The target is an unannotated protein from an Actinomycetes bacterium.

Target sequence: MSWYRVKEDFGDDQLMHRCALAYLSDDLPTGAVIRGVPELRERWNQENAFFSASLDHTIWFHRDIDSSQWHLYEMNCHAYINGRGLAFGYVFSQDGTHVATVAQETLVRLREQ

Starting antibody Fv, numbered sequentially along each chain: VH: QVQLVQSGAEVKKPGASVKVSCKASGYTSKSGMLSWVRQAPGQGLEWMGVIVSPPVTHYAQKLQGRVTMTTDTSTSTAYMELRSLRSDDTAVYYCARIQNIHFAVWGQGTTVTVSS VL: DIQMTQSPSSLSASVGDRVTITCRASEDIEAPLSWYQQKPGKAPKLLIYAYDNLETGVPSRFSGSGSGTDFTLTISSLQPEDFATYYCQQFGTSFTFGQGTKLEIK

The two are predicted to dock like this:
Amino acid sequence: MSWYRVKEDFGDDQLMHRCALAYLSDDLPTGAVIRGVPELRERWNQENAFFSASLDHTIWFHRDIDSSQWHLYEMNCHAYINGRGLAFGYVFSQDGTHVATVAQETLVRLREQ
Amino acid sequence: QVQLVQSGAEVKKPGASVKVSCKASGYTSKSGMLSWVRQAPGQGLEWMGVIVSPPVTHYAQKLQGRVTMTTDTSTSTAYMELRSLRSDDTAVYYCARIQNIHFAVWGQGTTVTVSS
Amino acid sequence: DIQMTQSPSSLSASVGDRVTITCRASEDIEAPLSWYQQKPGKAPKLLIYAYDNLETGVPSRFSGSGSGTDFTLTISSLQPEDFATYYCQQFGTSFTFGQGTKLEIK
Repeated sequence: MSWYRVKEDFGDDQLMHRCALAYLSDDLPTGAVIRGVPELRERWNQENAFFSASLDHTIWFHRDIDSSQWHLYEMNCHAYINGRGLAFGYVFSQDGTHVATVAQETLVRLREQ
Repeated sequence: QVQLVQSGAEVKKPGASVKVSCKASGYTSKSGMLSWVRQAPGQGLEWMGVIVSPPVTHYAQKLQGRVTMTTDTSTSTAYMELRSLRSDDTAVYYCARIQNIHFAVWGQGTTVTVSS
Repeated sequence: DIQMTQSPSSLSASVGDRVTITCRASEDIEAPLSWYQQKPGKAPKLLIYAYDNLETGVPSRFSGSGSGTDFTLTISSLQPEDFATYYCQQFGTSFTFGQGTKLEIK
């Protein structure tokens, strides 16, 4: 799990707040897959060990958010089959309210040296 | 002001389990995350885990598989259960409420002694 | 997991001294860091949150600074009630504490 915010305050513009959350959440699923799969986790600290790409990215916004405040991102690997990882995650506001849900299928493969 | 009141001291044998309670009292919203921290005699603080929003929990890797953290919202009470106790689990166990990403409110502590 | 290393492990000082305690993370912290004071037999007490914000009711002689991997708690003029153990805590991927710094009277 990790905490994220953006410094810019978008005020009442919920579209911009949601865009900021979507942007921040896109990079987290790859890390969750690598941590959740032993053969990938063994290579975590090796430079350029992985080829990866987001294949899709789904977000459900359950409540309005203030992206300038810290949000907790809890991402977990659900499956890894044929180099494709499935990650699910929850996004919580500082008070523990579940404000968004994230799902992504990502490609994660070991590079040959 | 929110106050956290913990259950009383416990003495256990190795291999047993312990369940410590933490009751919130005073003015509070239903908001806030709850965490558990322990401190062995003469040692530093060790973070055990957090209840983010039930059933969403996150445990310290060292304790994964032996610890369960739950809540009962009807009584405003949280619980921490530690199983398969060992002598090195002897410690004071604290609950703490996370507010605005810091541990602002702490329980008084619960002493758990594990001895044969 | 991010490891937090405090320095020194213990310190002897006199009333009126300026005291500096450091906390080093094993990797760059992108999340807030807090400082706590603990006296024997008591629960920890929050002093500083989010790097350098003083908690309500904490004396102004306490201050925090730092970023990235290196963080500092400073007591500008040590008072008798300040002899205690001090902990840093990071709010990153886990909520780990430093091992503590015991501040003793000289």

Every structure and binding outcome here is predicted rather than measured.

## Design 1

In the model, does heavy-chain P55L + I101V tighten or loosen the starting complex?

Result: It tightens the modelled complex and becomes the current lead. Valine keeps isoleucine's packing against target W3 and W70, while position 55 makes no lasting contact either way. Heavy-chain V56 newly reaches target E74, but the contacts leave the gain largely unexplained.

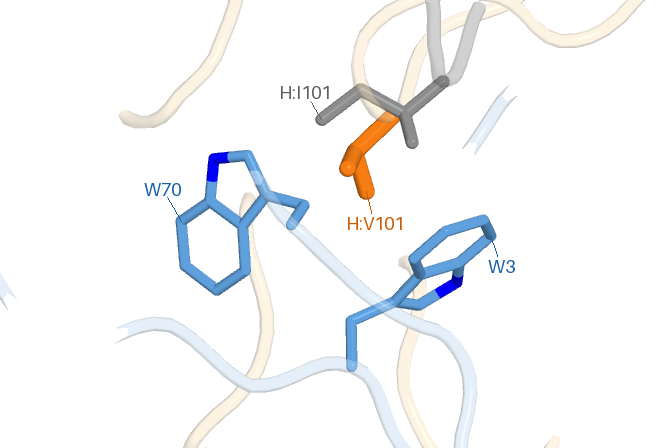
Heavy-chain I101V, old side chain gray and new orange, with target W3 and W70 in blue. Each close-up shows one of several predicted models, with close polar atoms joined by dashes; the description keeps to bonds found in a majority of the models.

## Design 2

Is predicted binding preserved, improved or reduced following heavy-chain G32D + light-chain T93R?

Result: Preserved, so the lead stays. D32 loses glycine's faint contact with target D95. R93 gains a backbone hydrogen bond with target M1 but approaches positively charged target R35, effects that may cancel.

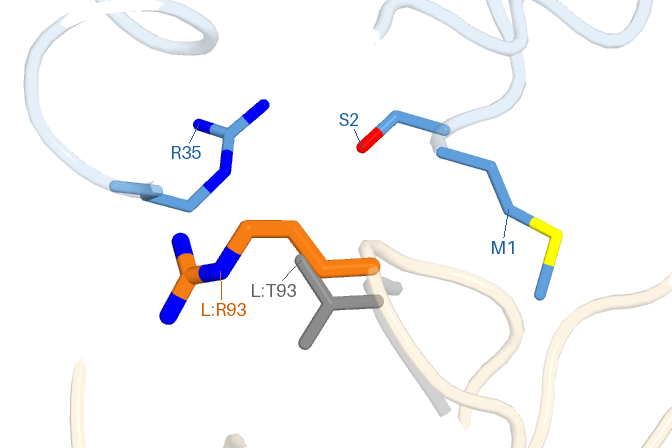
Light-chain T93R with target M1, S2 and R35.

## Design 3

Does heavy-chain M33A + H58L + light-chain F91V + F95L hold the target more tightly?

Result: Seemingly not; its predicted grip loosens greatly. In the lead, heavy-chain M33 nestles among target W3, L72, F92 and G96, and H58 hydrogen-bonds to target E74. Light-chain F91 grazes target W3, and F95 meets target M1. The mutant cannot be placed reliably, so lost packing is only a plausible explanation.

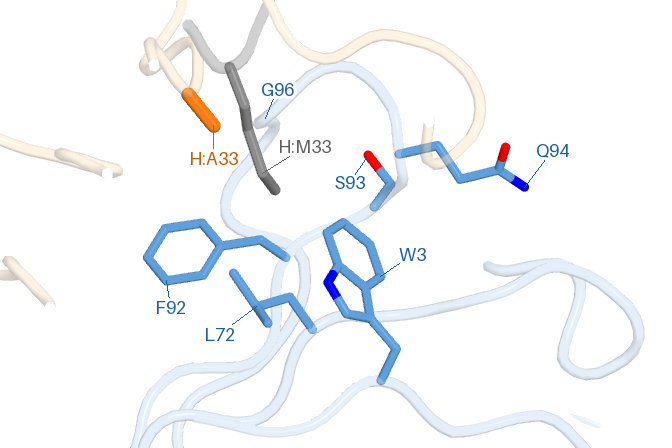
Heavy-chain M33A with target W3, L72, F92 and G96.

## Design 4

Does heavy-chain S31N + H58R + light-chain P32L + G92K reduce predicted affinity?

Result: No, it raises it, giving a new lead. Heavy-chain R58 turns histidine's hydrogen bond with target E74 into a salt bridge, and N31 brushes target D95 to T97, where serine had no stable contact. Light-chain L32 extends its packing from target W70 to W3, and K92 hydrogen-bonds to that W3's backbone, which glycine did not. Any of these could contribute.

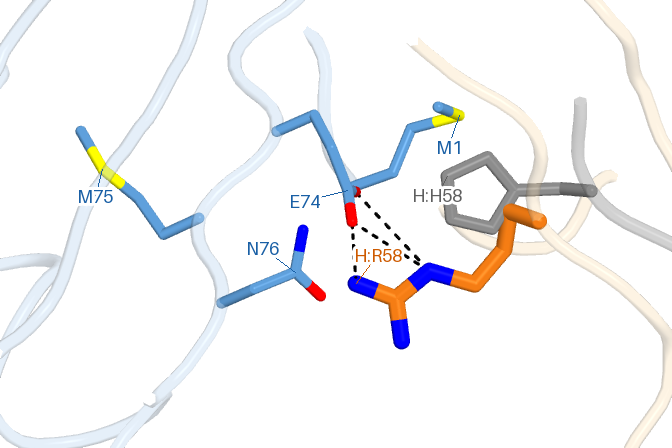
Heavy-chain H58R with target M1 and E74.

## Design 5

Does heavy-chain L55V + R58I + light-chain K92F + S94G improve predicted binding?

Result: No, it is roughly neutral, and the lead stands. Heavy-chain I58 trades the salt bridge for packing against target E74, and V55 loses target Y90. Light-chain G94 still skims target M1, while F92 keeps the backbone pairing with target W3 and leans on target Y4, perhaps compensating.

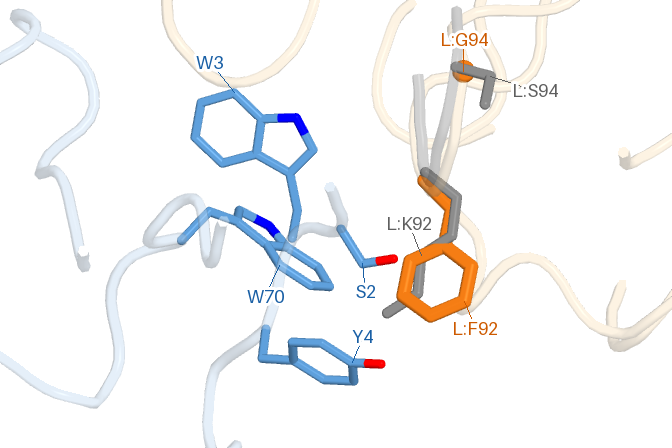
Light-chain K92F + S94G with target S2, W3, Y4 and W70.

## Design 6

If heavy-chain L55G + light-chain K92L were the only difference from the current lead, would predicted binding remain the same?

Result: No, it would decrease. G55 gives up target Y90. L92 keeps the backbone pairing with target W3 but loses lysine's additional hydrogen bond. Unlike phenylalanine, it adds no packing on target Y4, which may leave these losses uncompensated.

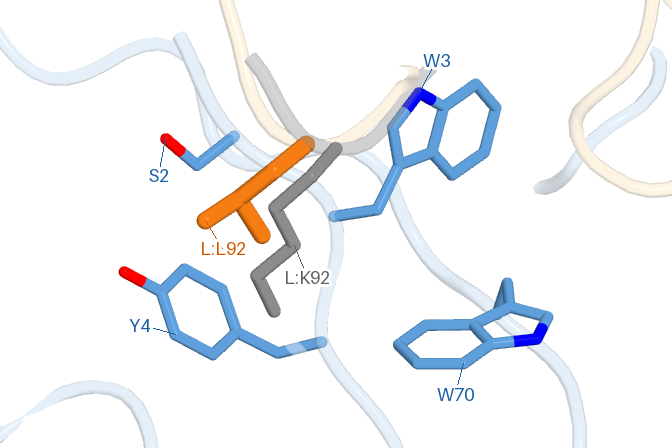
Light-chain K92L with target S2, W3, Y4 and W70.

## Design 7

Does heavy-chain S53N + light-chain S94L tighten or loosen the computed complex?

Result: It tightens it, and both mutations carry forward. Each serine made only glancing contact. N53 now hydrogen-bonds to the backbone of target G96, while L94 lies against target M1 and pairs with its backbone. The longer side chains probably bridge gaps that serine left open.

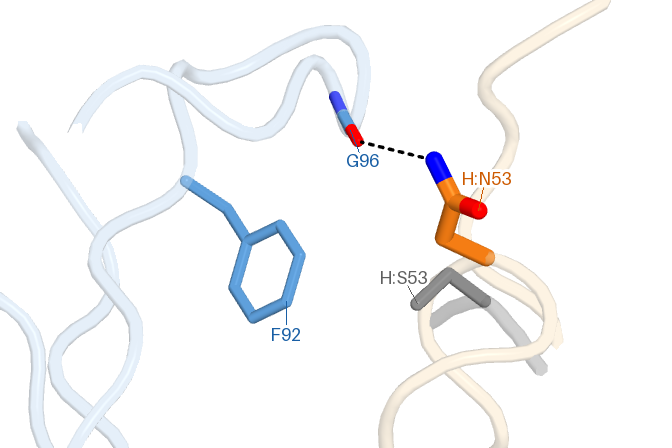
Heavy-chain S53N with target F92 and G96.

## Design 8

Is modelled binding preserved, improved or reduced following heavy-chain R58H + light-chain L94F?

Result: Reduced. Both new rings rest against target M1, but H58 loses the salt bridge to target E74, and F94 loses the backbone bond to target M1. Their packing apparently cannot replace those polar links.

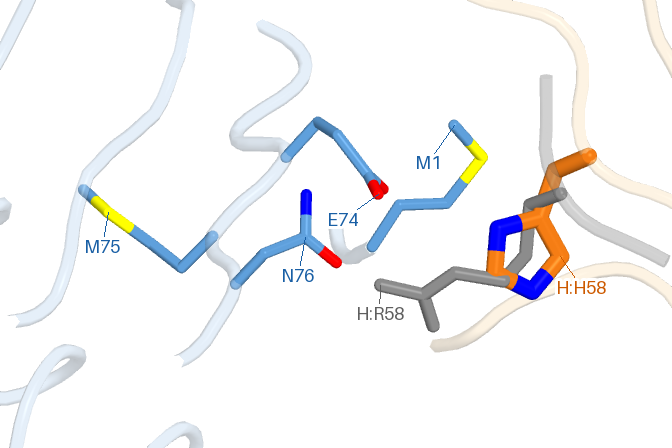
Heavy-chain R58H with target M1 and E74.

## Design 9

Does heavy-chain I98L + light-chain F91L grip the target more firmly?

Result: The prediction says yes, making this the current lead. L98 settles against target W3, which isoleucine only grazed, and L91 retains the backbone bond to that tryptophan. Heavy-chain M33 and Q99 gain contact with target D95, and heavy-chain N100 pairs backbones with target Q94. Leucine's shape may seat the loops better, though neither mutation is tested alone.

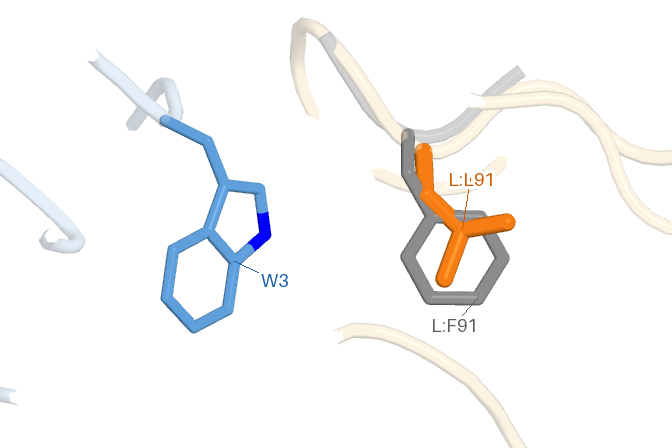
Light-chain F91L with target W3.

## Design 10

Does heavy-chain G32E + L55V + R58K + N100L lower the expected affinity?

Result: Yes, sharply. K58 keeps the salt bridge, and V55 shifts from target H98 to Y90. L100 touches target Q94 but loses the backbone bond, while heavy-chain M33 and Q99 let go of target D95. E32, like glycine, only skims that aspartate, but brings a like charge. Disruption along this target loop is a likely cause.

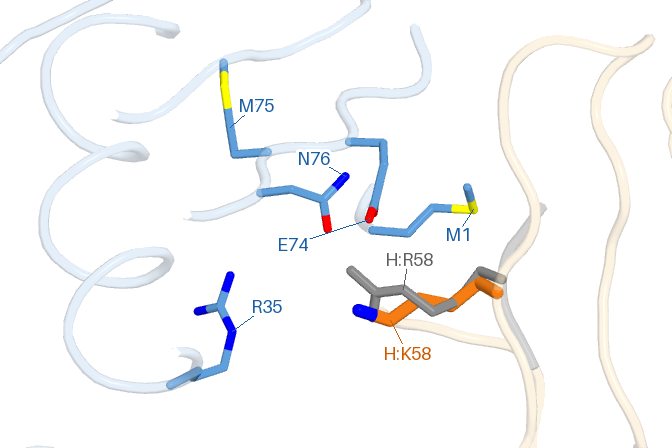
Heavy-chain R58K with target M1, R35 and E74.

## Design 11

Does heavy-chain M33Y + N100E + light-chain L91R + L94Y improve computed binding?

Result: No, it makes it much worse. Heavy-chain Y33 gains a hydrogen bond to target S93, and light-chain R91 and Y94 keep their backbone bonds. However, heavy-chain E100 loses the bond to target Q94, and packing elsewhere thins at target W3, W70 and D95. Those losses seem to outweigh the gains.

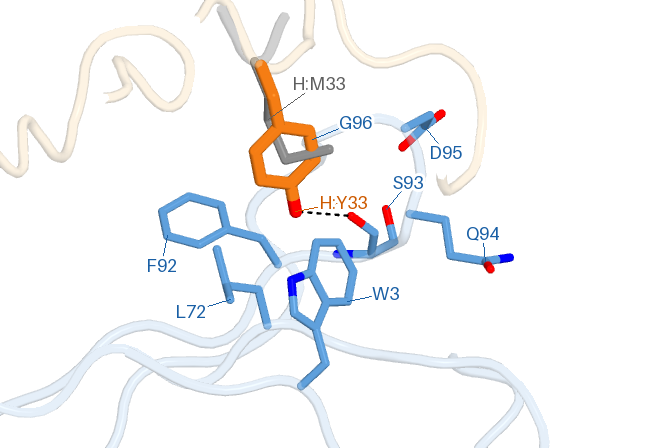
Heavy-chain M33Y with target W3, L72, S93, D95 and G96.

## Design 12

With only heavy-chain K30T + light-chain A31D added to the current lead, would predicted binding stay the same?

Result: Yes, roughly, so neither is kept. T30 removes a positive charge near target R63, and D31 forms a salt bridge with target R5 where alanine had no firm contact. Both look helpful, so the contacts do not explain the tie.

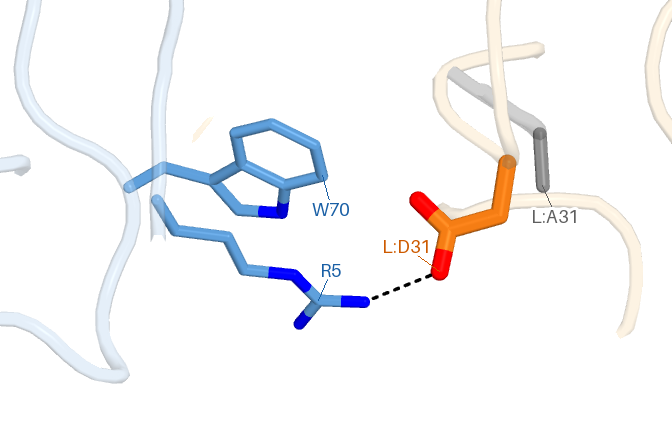
Light-chain A31D with target R5 and W70.

## Design 13

In the model, does heavy-chain L55Q + N100Y tighten or loosen the complex?

Result: It loosens it greatly. Q55 loses target H98. Y100 lies against target W70 and Q94 but forfeits the backbone bond, and other heavy-chain contacts with target D95 and T97 vanish. The bulky ring may displace the antibody from this loop.

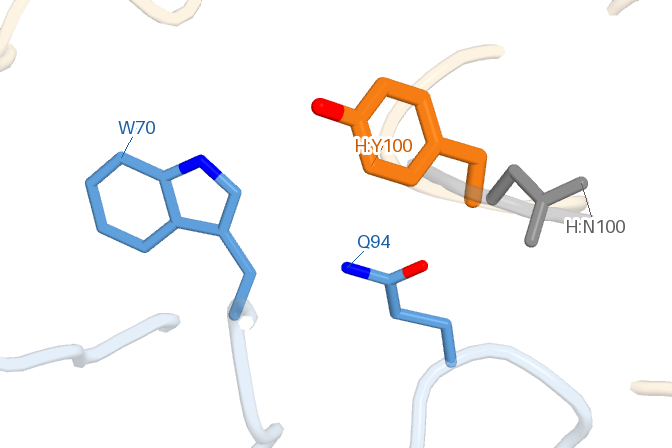
Heavy-chain N100Y with target W70 and Q94.

## Design 14

Is predicted binding preserved, improved or reduced following light-chain L32E + F95W?

Result: Greatly reduced. E32 hydrogen-bonds to target W70 but abandons target W3. W95 meets target M1 and L72, whereas phenylalanine grazed target W3, and heavy-chain packing on target D95 is lost. Charge beside the tryptophans, added bulk, or both may be responsible.

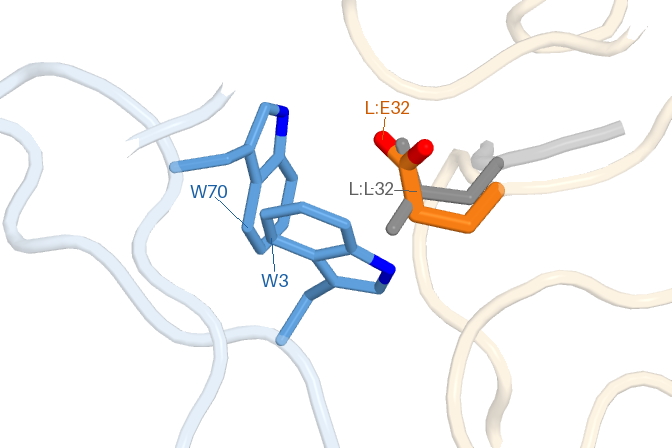
Light-chain L32E with target W3 and W70.

## Design 15

Does heavy-chain G32H + light-chain L91A hold on more tightly?

Result: Seemingly not; its modelled grip loosens. H32 still only brushes target D95, and A91 keeps the backbone bond to target W3. Elsewhere, heavy-chain contacts with target L72 and G96 appear while others with target M1, D95 and T97 disappear, suggesting an indirect effect.

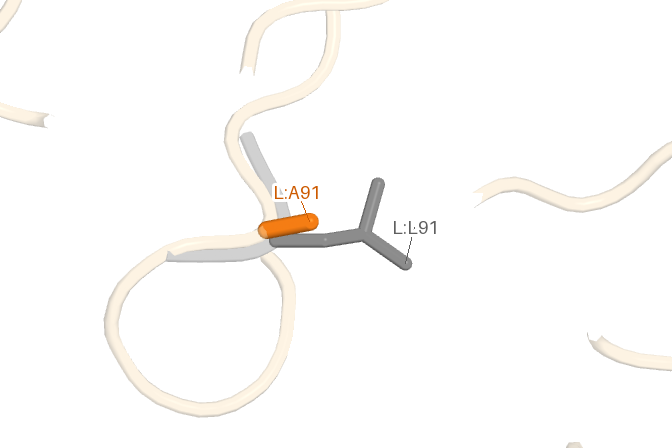
Light-chain L91A, with no target residue near enough to draw.

## What the target wants

Design 9 is the overall best, predicted to bind far better than the start, with moderate confidence in its interface. It carries heavy-chain S31N + S53N + P55L + H58R + I98L + I101V and light-chain P32L + F91L + G92K + S94L.

Final sequence: VH: QVQLVQSGAEVKKPGASVKVSCKASGYTSKNGMLSWVRQAPGQGLEWMGVIVNPLVTRYAQKLQGRVTMTTDTSTSTAYMELRSLRSDDTAVYYCARLQNVHFAVWGQGTTVTVSS VL: DIQMTQSPSSLSASVGDRVTITCRASEDIEALLSWYQQKPGKAPKLLIYAYDNLETGVPSRFSGSGSGTDFTLTISSLQPEDFATYYCQQLKTLFTFGQGTKLEIK

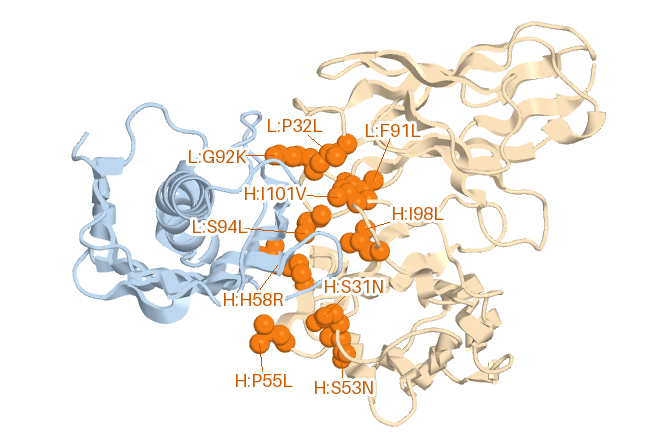
The final complex, target pale blue and antibody pale orange, with mutated side chains as orange spheres.

Because mutations always come in groups, single-position preferences are inferences. The predictions favor nonpolar, nonaromatic side chains around target W3 and W70: heavy-chain M33, L98 and V101, and light-chain L32. They also favor backbone hydrogen bonds from light-chain L91, K92 and L94 to target W3 and M1. Heavy-chain R58 suits target E74, although a design without that salt bridge ties.

Along target Q94 to T97, the predictions favor neutral amides at heavy-chain N31, Q99 and N100. Every design replacing N100 loses its backbone bond and fares far worse. The predictions also discourage trimming several large interface residues together, or combining charge at light-chain 32 with bulk at 95. Above all, they disfavor new contacts that cost the hold on target W3, Q94 and D95.